Designing an antibody Fv against CheW

The target was CheW, a bacterial chemotaxis protein that couples chemoreceptors to the kinase CheA.

Target sequence: MSDLHVVLKVADTEYVISAADVLHMESFAGATRVPGARSYVGGLVQIRGRVVPVVDLRVRFGLPSAEPTLDSRVIVVQRGGRTVGLLVDSAREVVNIAEGELRPPPEVMAEESAGFVRAVAKLGERLVMLVDVGRIIGEEQDHGI

Starting Fv: VH: QVQLVQSGGGVVQPGRSLKLSCLASGYGNPGYLMNWVKQRPGRGLEWIGRIAPRTDKIHYNQDFKDRFTISRDKSKNTLYLQMNSLRPEDTAVYYCARIHLLTLKDWGQGTLVTVSS VL: DIQMTQSPSTLSASVGDRVTITCKASENSNALASWYQQKPGKAPKLLIYGDDLRATGVPSRFSGSGSGTDFTLTISSLQPDDFATYYCGQVYDSLTTFGQGTKVEVK

Predicted complex (target, then binder):
Amino acid sequence: MSDLHVVLKVADTEYVISAADVLHMESFAGATRVPGARSYVGGLVQIRGRVVPVVDLRVRFGLPSAEPTLDSRVIVVQRGGRTVGLLVDSAREVVNIAEGELRPPPEVMAEESAGFVRAVAKLGERLVMLVDVGRIIGEEQDHGI
Amino acid sequence: QVQLVQSGGGVVQPGRSLKLSCLASGYGNPGYLMNWVKQRPGRGLEWIGRIAPRTDKIHYNQDFKDRFTISRDKSKNTLYLQMNSLRPEDTAVYYCARIHLLTLKDWGQGTLVTVSS
Amino acid sequence: DIQMTQSPSTLSASVGDRVTITCKASENSNALASWYQQKPGKAPKLLIYGDDLRATGVPSRFSGSGSGTDFTLTISSLQPDDFATYYCGQVYDSLTTFGQGTKVEVK
Repeated sequence: MSDLHVVLKVADTEYVISAADVLHMESFAGATRVPGARSYVGGLVQIRGRVVPVVDLRVRFGLPSAEPTLDSRVIVVQRGGRTVGLLVDSAREVVNIAEGELRPPPEVMAEESAGFVRAVAKLGERLVMLVDVGRIIGEEQDHGI
Repeated sequence: QVQLVQSGGGVVQPGRSLKLSCLASGYGNPGYLMNWVKQRPGRGLEWIGRIAPRTDKIHYNQDFKDRFTISRDKSKNTLYLQMNSLRPEDTAVYYCARIHLLTLKDWGQGTLVTVSS
Repeated sequence: DIQMTQSPSTLSASVGDRVTITCKASENSNALASWYQQKPGKAPKLLIYGDDLRATGVPSRFSGSGSGTDFTLTISSLQPDDFATYYCGQVYDSLTTFGQGTKVEVK
């Protein structure tokens, strides 16, 4: 089992996702809007010859969107048969977090993170939050994104 | 970086009402989990309550629940504390503060309220 | 409700001293502790969160320890800038509590 996690930043908060869910990461150069898409879907992007829907994690977490910067990344995740890009403010690290270091999130932390956090861990001198990729791209969401 | 700028304090007579404001700015400021904290002169910190960023669910310290109301105007990025039936023991500095990573990480500069006849 | 009790209420110390402040919760909520520094006329400043994690820009002479119901803030070598009042606190699902404060003053 891989204990590797990608560290990502949304606003002033650091999150982690299991590297097992990550295909690759790309710079963000903009997305093509999709009429009628959910508000947190930033559109479609072409990545390595594929068209991939993009979820803006600021919007998905209930935060205002922000202008992308040179640090912005699209983390391409795959869960089940679905491939989705996650637009984040930065992603610069891969870290090892053993399962025994993960703790259930307190309810107040769920209120802060729109309920997408499934664990919390201390990472050196930082507190990081493991997000649930499945909930982000969702059983209850449009299957075509 | 989060900035919290407070206003609305002053001198009022007992029995009157006062509304305090806290303007938030920085990353995703409408999504903050926000709090009010009271500090009487020469005394410790006393938590008043907090409001959730998405549901507007409010938790109060029982000691304040009957006279104080927390609210938010998301279009103005402003948190409010409505204080009614003010008493001399309500004389204090009032802080707004943001919860981040299970702690009160960002604090406003404080607003002095003086209740005296 | 869970109460946090700090000891001591006031502490006299000299520059260079090791200072230890303790905080006890009345029951174990599994909540993480925080420590704040406050100088007169200023808002509290976060020093320690997550029991033992230093906030950004906090000097390494400040350290936190403990878990469960017993928490400690240590200043390994007191500096002139460290004369202040210190508070512990915990954020729970429905409440936030603070200790009553510890004033560290010049001996």

The site on CheW combined a hydrophobic patch, including P106, V108, M109 and L127, with a mostly acidic rim. At the start, heavy-chain L102 lay against the patch, while heavy-chain R98 and H100 held target D12 and T13. Light-chain CDR-L2 met target K122 and E125. Numbering is sequential along each chain and follows no antibody scheme.

All structures and binding outcomes here were computer predictions, and none was measured. Each round applied swaps to the reference, meaning the best design so far.

1. Heavy-chain A52T with light-chain Y49V gave a far poorer predicted binder. A52 had only grazed target E111, whereas the Y49 ring had rested on target L127. Valine may have been too short to replace that ring, or threonine too bulky for its space, but the variant could not be placed reliably enough to tell. The starting design remained the reference.

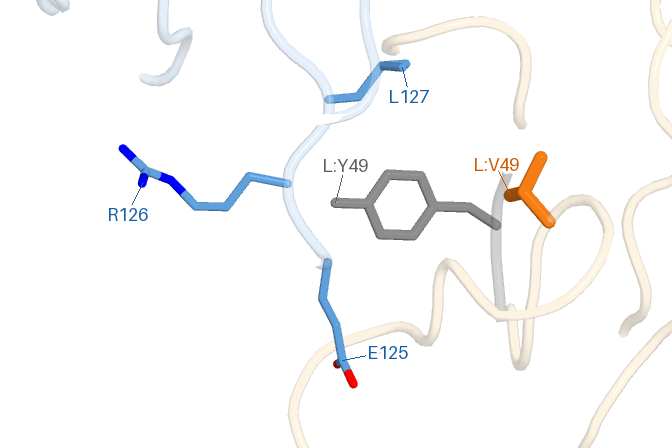
Light-chain Y49V near target E125, R126 and L127, with the old side chain gray, the new one orange and target residues blue. Throughout, dashed lines are the polar contacts of just the one model drawn; the discussion ignores those that don't recur across predictions.

2. With heavy-chain L33E and light-chain D93Y, predicted affinity fell steeply. L33 had touched target V108, and its replacement put a negative charge beside target E112. Y93 lay against target E107, V108 and E111 and hydrogen-bonded to E111, but salt bridges from heavy-chain R50 to E111 and light-chain R54 to E125 disappeared. Repulsion at E33 was a plausible cause, though the tyrosine could have contributed.

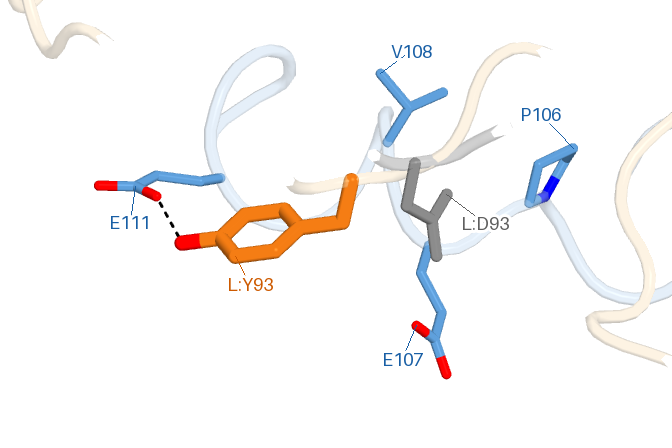
Light-chain D93Y beside target E107, V108 and E111.

3. Heavy-chain Y27M/H100F brought a large predicted loss. Y27 had covered target A11 and D12, and H100 had hydrogen-bonded to T13 and the D12 backbone. Phenylalanine cannot make those bonds, which suggested one explanation, although the new complex was too uncertain to inspect.

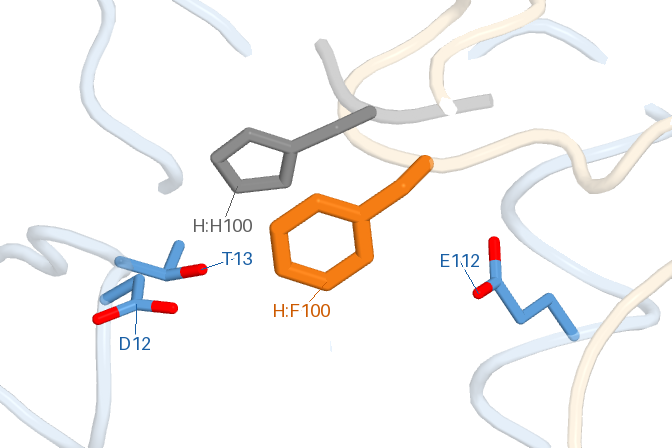
Heavy-chain H100F with target D12, T13 and E112.

4. Heavy-chain K57P/R98K also made a much poorer predicted binder. K57 had brushed target E111, and R98 had formed a salt bridge with target D12. No dependable binding geometry emerged. Lysine kept the charge but perhaps lacked arginine's reach and forked hydrogen bonding, while proline may have strained CDR-H2.

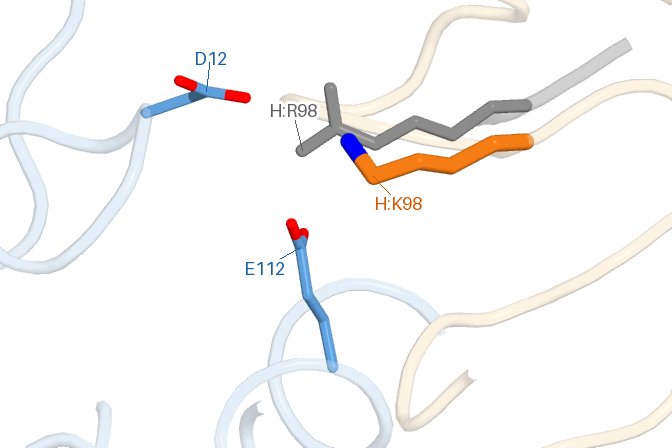
Heavy-chain R98K near target D12 and E112.

5. Light-chain L53I/R54N left predicted affinity about level. I53 kept leucine's contacts with target K122, E125 and L127 and added R126, while N54 gave up the salt bridge to E125. Heavy-chain H100 gained a hydrogen bond to target E112, and heavy-chain R50 lost its bridge to E111. These changes either offset one another or mattered little, and the swaps were not kept.

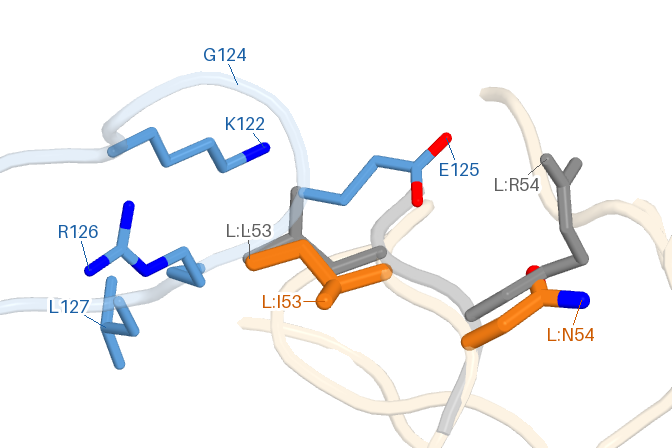
Light-chain L53I/R54N against target K122, E125, R126 and L127.

6. Pairing heavy-chain A52I with light-chain D52G sent predicted affinity sharply down. The alanine had sat at the edge of target E111, and the aspartate had paired with target K122. Glycine removed that charge and isoleucine may have crowded CDR-H2, but without a trustworthy structure the effects could not be separated.

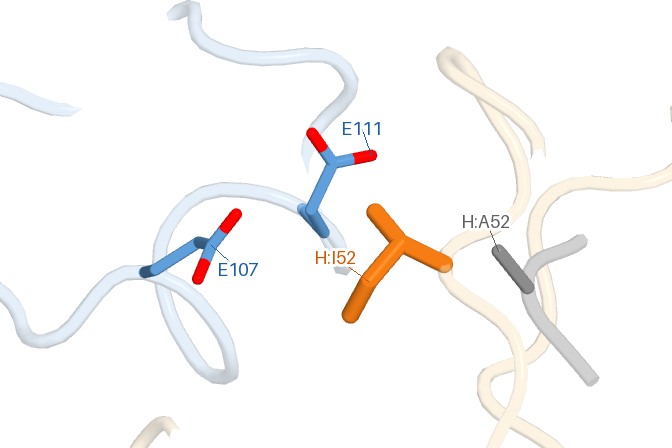
Heavy-chain A52I near target E107 and E111.

7. Heavy-chain N29S with light-chain L32F produced a better predicted binder, which became the reference. Neither original residue had made lasting contact with CheW. S29 merely skimmed target P64, but F32 settled against R103, V120, K122 and L127, and heavy-chain A52 closed onto target E111. The ring looked the likelier contributor, since it could cover both hydrophobic side chains and the aliphatic stems of arginine and lysine.

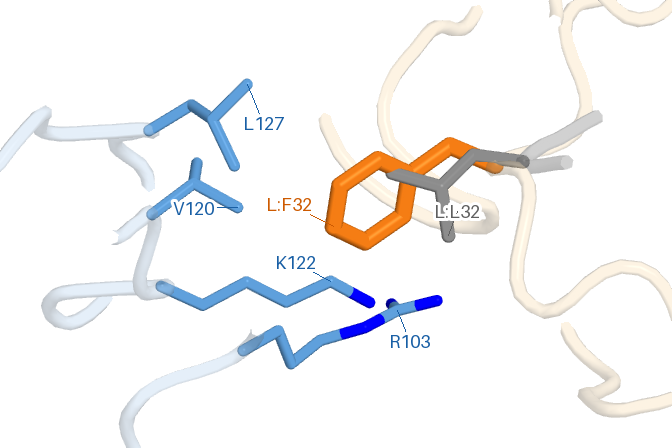
Light-chain L32F among target R103, V120, K122 and L127.

8. A large predicted loss followed heavy-chain G31E/H100Y. G31 had lain just within reach of target G62 and E112, while H100 had contacted D12 and hydrogen-bonded to T13. The variant's placement was uncertain. Glutamate may have been repelled by the acidic rim, and tyrosine, despite its hydroxyl, may have been too long to substitute for histidine.

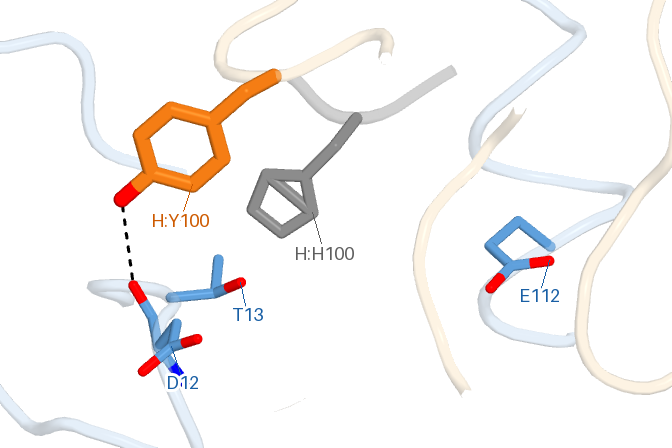
Heavy-chain H100Y beside target D12, T13 and E112.

9. Heavy-chain L33H with light-chain L53W was a far poorer predicted binder. In the reference, L33 had lightly touched target V108 and E111, and L53 had fitted against E125, R126 and L127. The new contacts could not be read with confidence. Since isoleucine had been tolerated at light-chain 53, tryptophan's bulk was one suspect, alongside histidine's polarity.

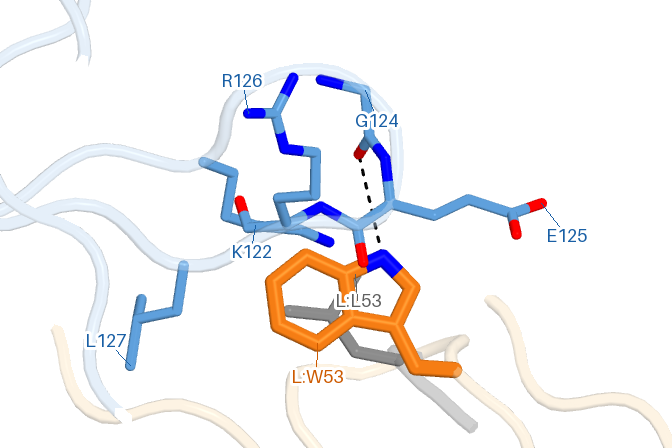
Light-chain L53W with target K122, E125, R126 and L127.

10. Predicted affinity dropped heavily with light-chain Y49S/D51R. Y49 had made only glancing contact with target E125 and L127, but D51 had formed a salt bridge with K122. Neither replacement engaged CheW steadily. Light-chain N30 and F32 also let go of target R103, and heavy-chain H100 lost its bond to T13. Reversing a charge next to a lysine may have unsettled the wider interface.

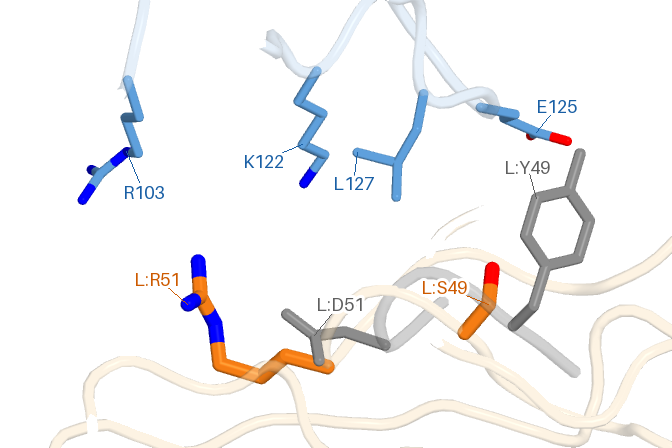
Light-chain Y49S/D51R near target R103, K122, E125 and L127.

11. Heavy-chain S29N/L102I made essentially no difference to predicted binding, so the reference stood. I102 met target P106 and M109 as leucine had, and the restored N29 skimmed P64 like serine. That the reversal was tolerated pointed to light-chain F32 as the useful swap in round 7, although the accompanying L102I prevented a clean test.

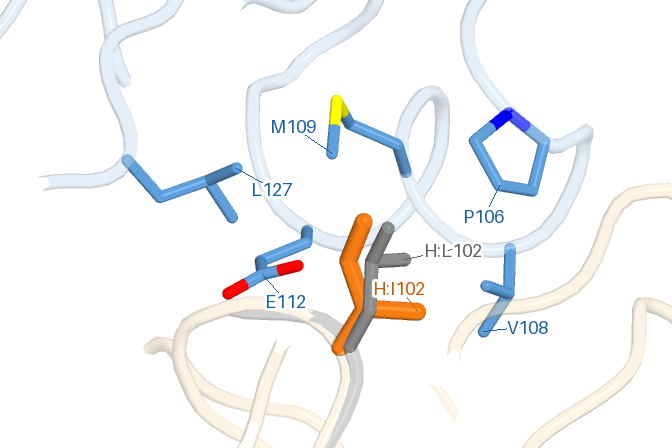
Heavy-chain L102I with target P106, V108, M109 and L127.

12. Heavy-chain I99N with light-chain D52Q gave a poorer predicted binder. Position 99 stayed marginally in touch with target V108 and E112, while neutral Q52 lost the salt bridge to K122. Heavy-chain R50 and A52 lost their hold on target E111, although heavy-chain L33 gained packing. As in round 6, removing the aspartate was a plausible cost, but its effect was not isolated.

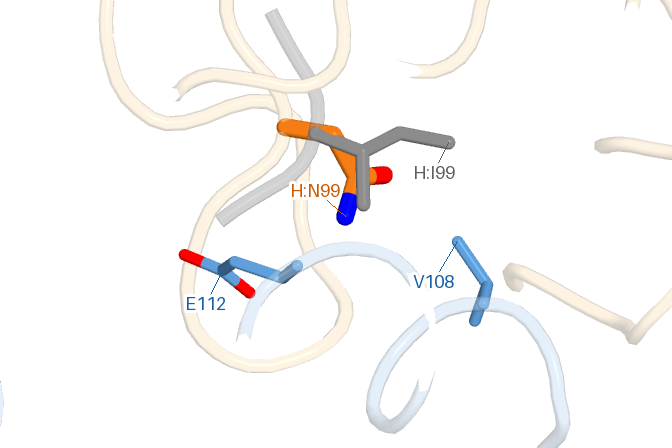
Heavy-chain I99N near target V108 and E112.

13. Predicted affinity rose with heavy-chain L102F and light-chain N30D, and both were carried forward. F102 retained leucine's contacts with target P106 and M109 and extended to V120, L127 and M129. D30 preserved a backbone hydrogen bond to target R103 but brought its charge near E107. Fuller coverage of the hydrophobic patch probably outweighed both that repulsion and the loss of salt bridges from heavy-chain R50 and K57 to target E111 and E107.

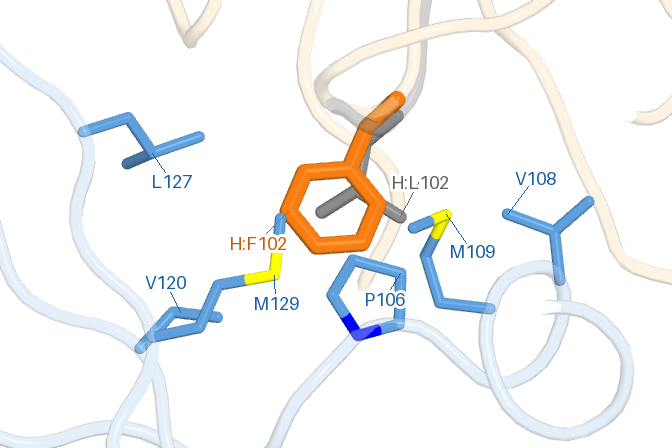
Heavy-chain L102F among target P106, M109, V120, L127 and M129.

14. Heavy-chain L101P with light-chain Y92V caused a large predicted loss. L101 had only grazed target L127 and M129. Proline made firmer contact with M129, but the neighboring heavy-chain F102 lost its own, and V92 dropped tyrosine's faint contact with target V108. Such small changes hardly explained the result; altered loop shape or internal support may have mattered.

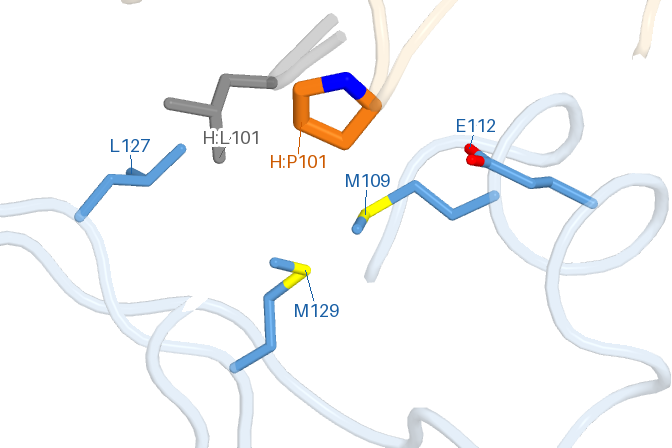
Heavy-chain L101P beside target M109, L127 and M129.

15. Heavy-chain G28I with light-chain D93S yielded a predicted gain and became the reference. Neither glycine nor isoleucine at 28 held any steady contact with CheW. S93 stayed against target E107 without aspartate's like charge, while heavy-chain F102 added packing with target V108, and light-chain R54 with E125. Relief of repulsion was the simplest reading, though an indirect effect of I28 remained possible.

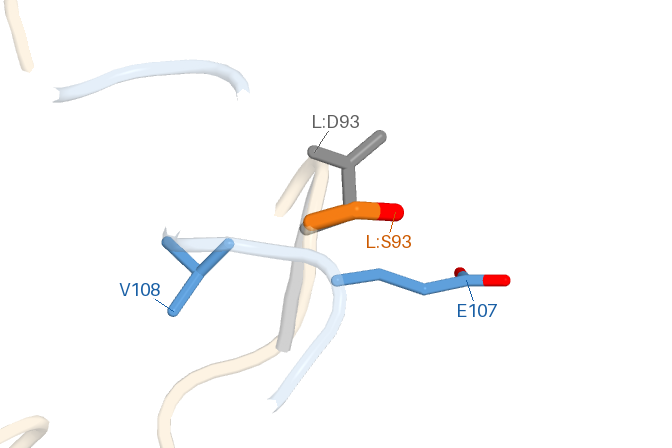
Light-chain D93S next to target E107 and V108.

The round 15 design was the best overall, a far better predicted binder than the start, with a confidently modelled interface. It carried heavy-chain G28I/N29S/L102F and light-chain N30D/L32F/D93S.

Final Fv: VH: QVQLVQSGGGVVQPGRSLKLSCLASGYISPGYLMNWVKQRPGRGLEWIGRIAPRTDKIHYNQDFKDRFTISRDKSKNTLYLQMNSLRPEDTAVYYCARIHLFTLKDWGQGTLVTVSS VL: DIQMTQSPSTLSASVGDRVTITCKASENSDAFASWYQQKPGKAPKLLIYGDDLRATGVPSRFSGSGSGTDFTLTISSLQPDDFATYYCGQVYSSLTTFGQGTKVEVK

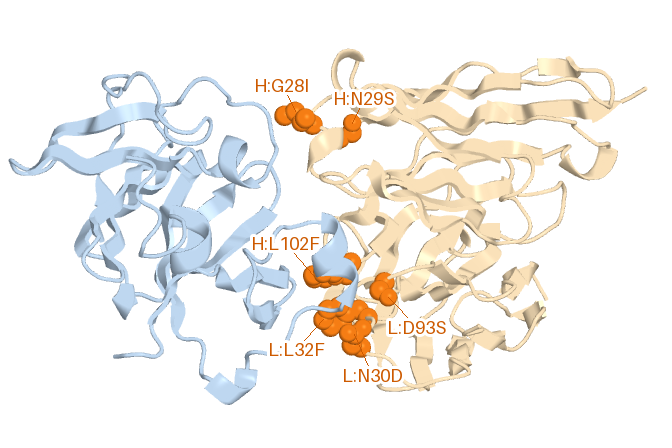
The whole final complex, with CheW pale blue, the Fv pale orange and side chains that differ from the start as orange spheres.

Because the swaps came in pairs, preferences at single positions remain inferences. The predictions favored phenylalanines at heavy-chain 102 and light-chain 32, together covering the hydrophobic surface around target P106, M109, V120, L127 and M129. Around that core, they favored heavy-chain R98 and H100 facing target D12 and T13, acidic side chains at light-chain 51 and 52 near K122, a medium aliphatic residue at light-chain 53, and a small neutral one at light-chain 93 beside E107. The salt bridge to target E111 appeared dispensable.

The predictions argued against glutamate at heavy-chain 31 or 33 near target E112, arginine at light-chain 51, larger residues at heavy-chain 52 and 100, smaller replacements for light-chain Y49, and proline at heavy-chain 57 or 101.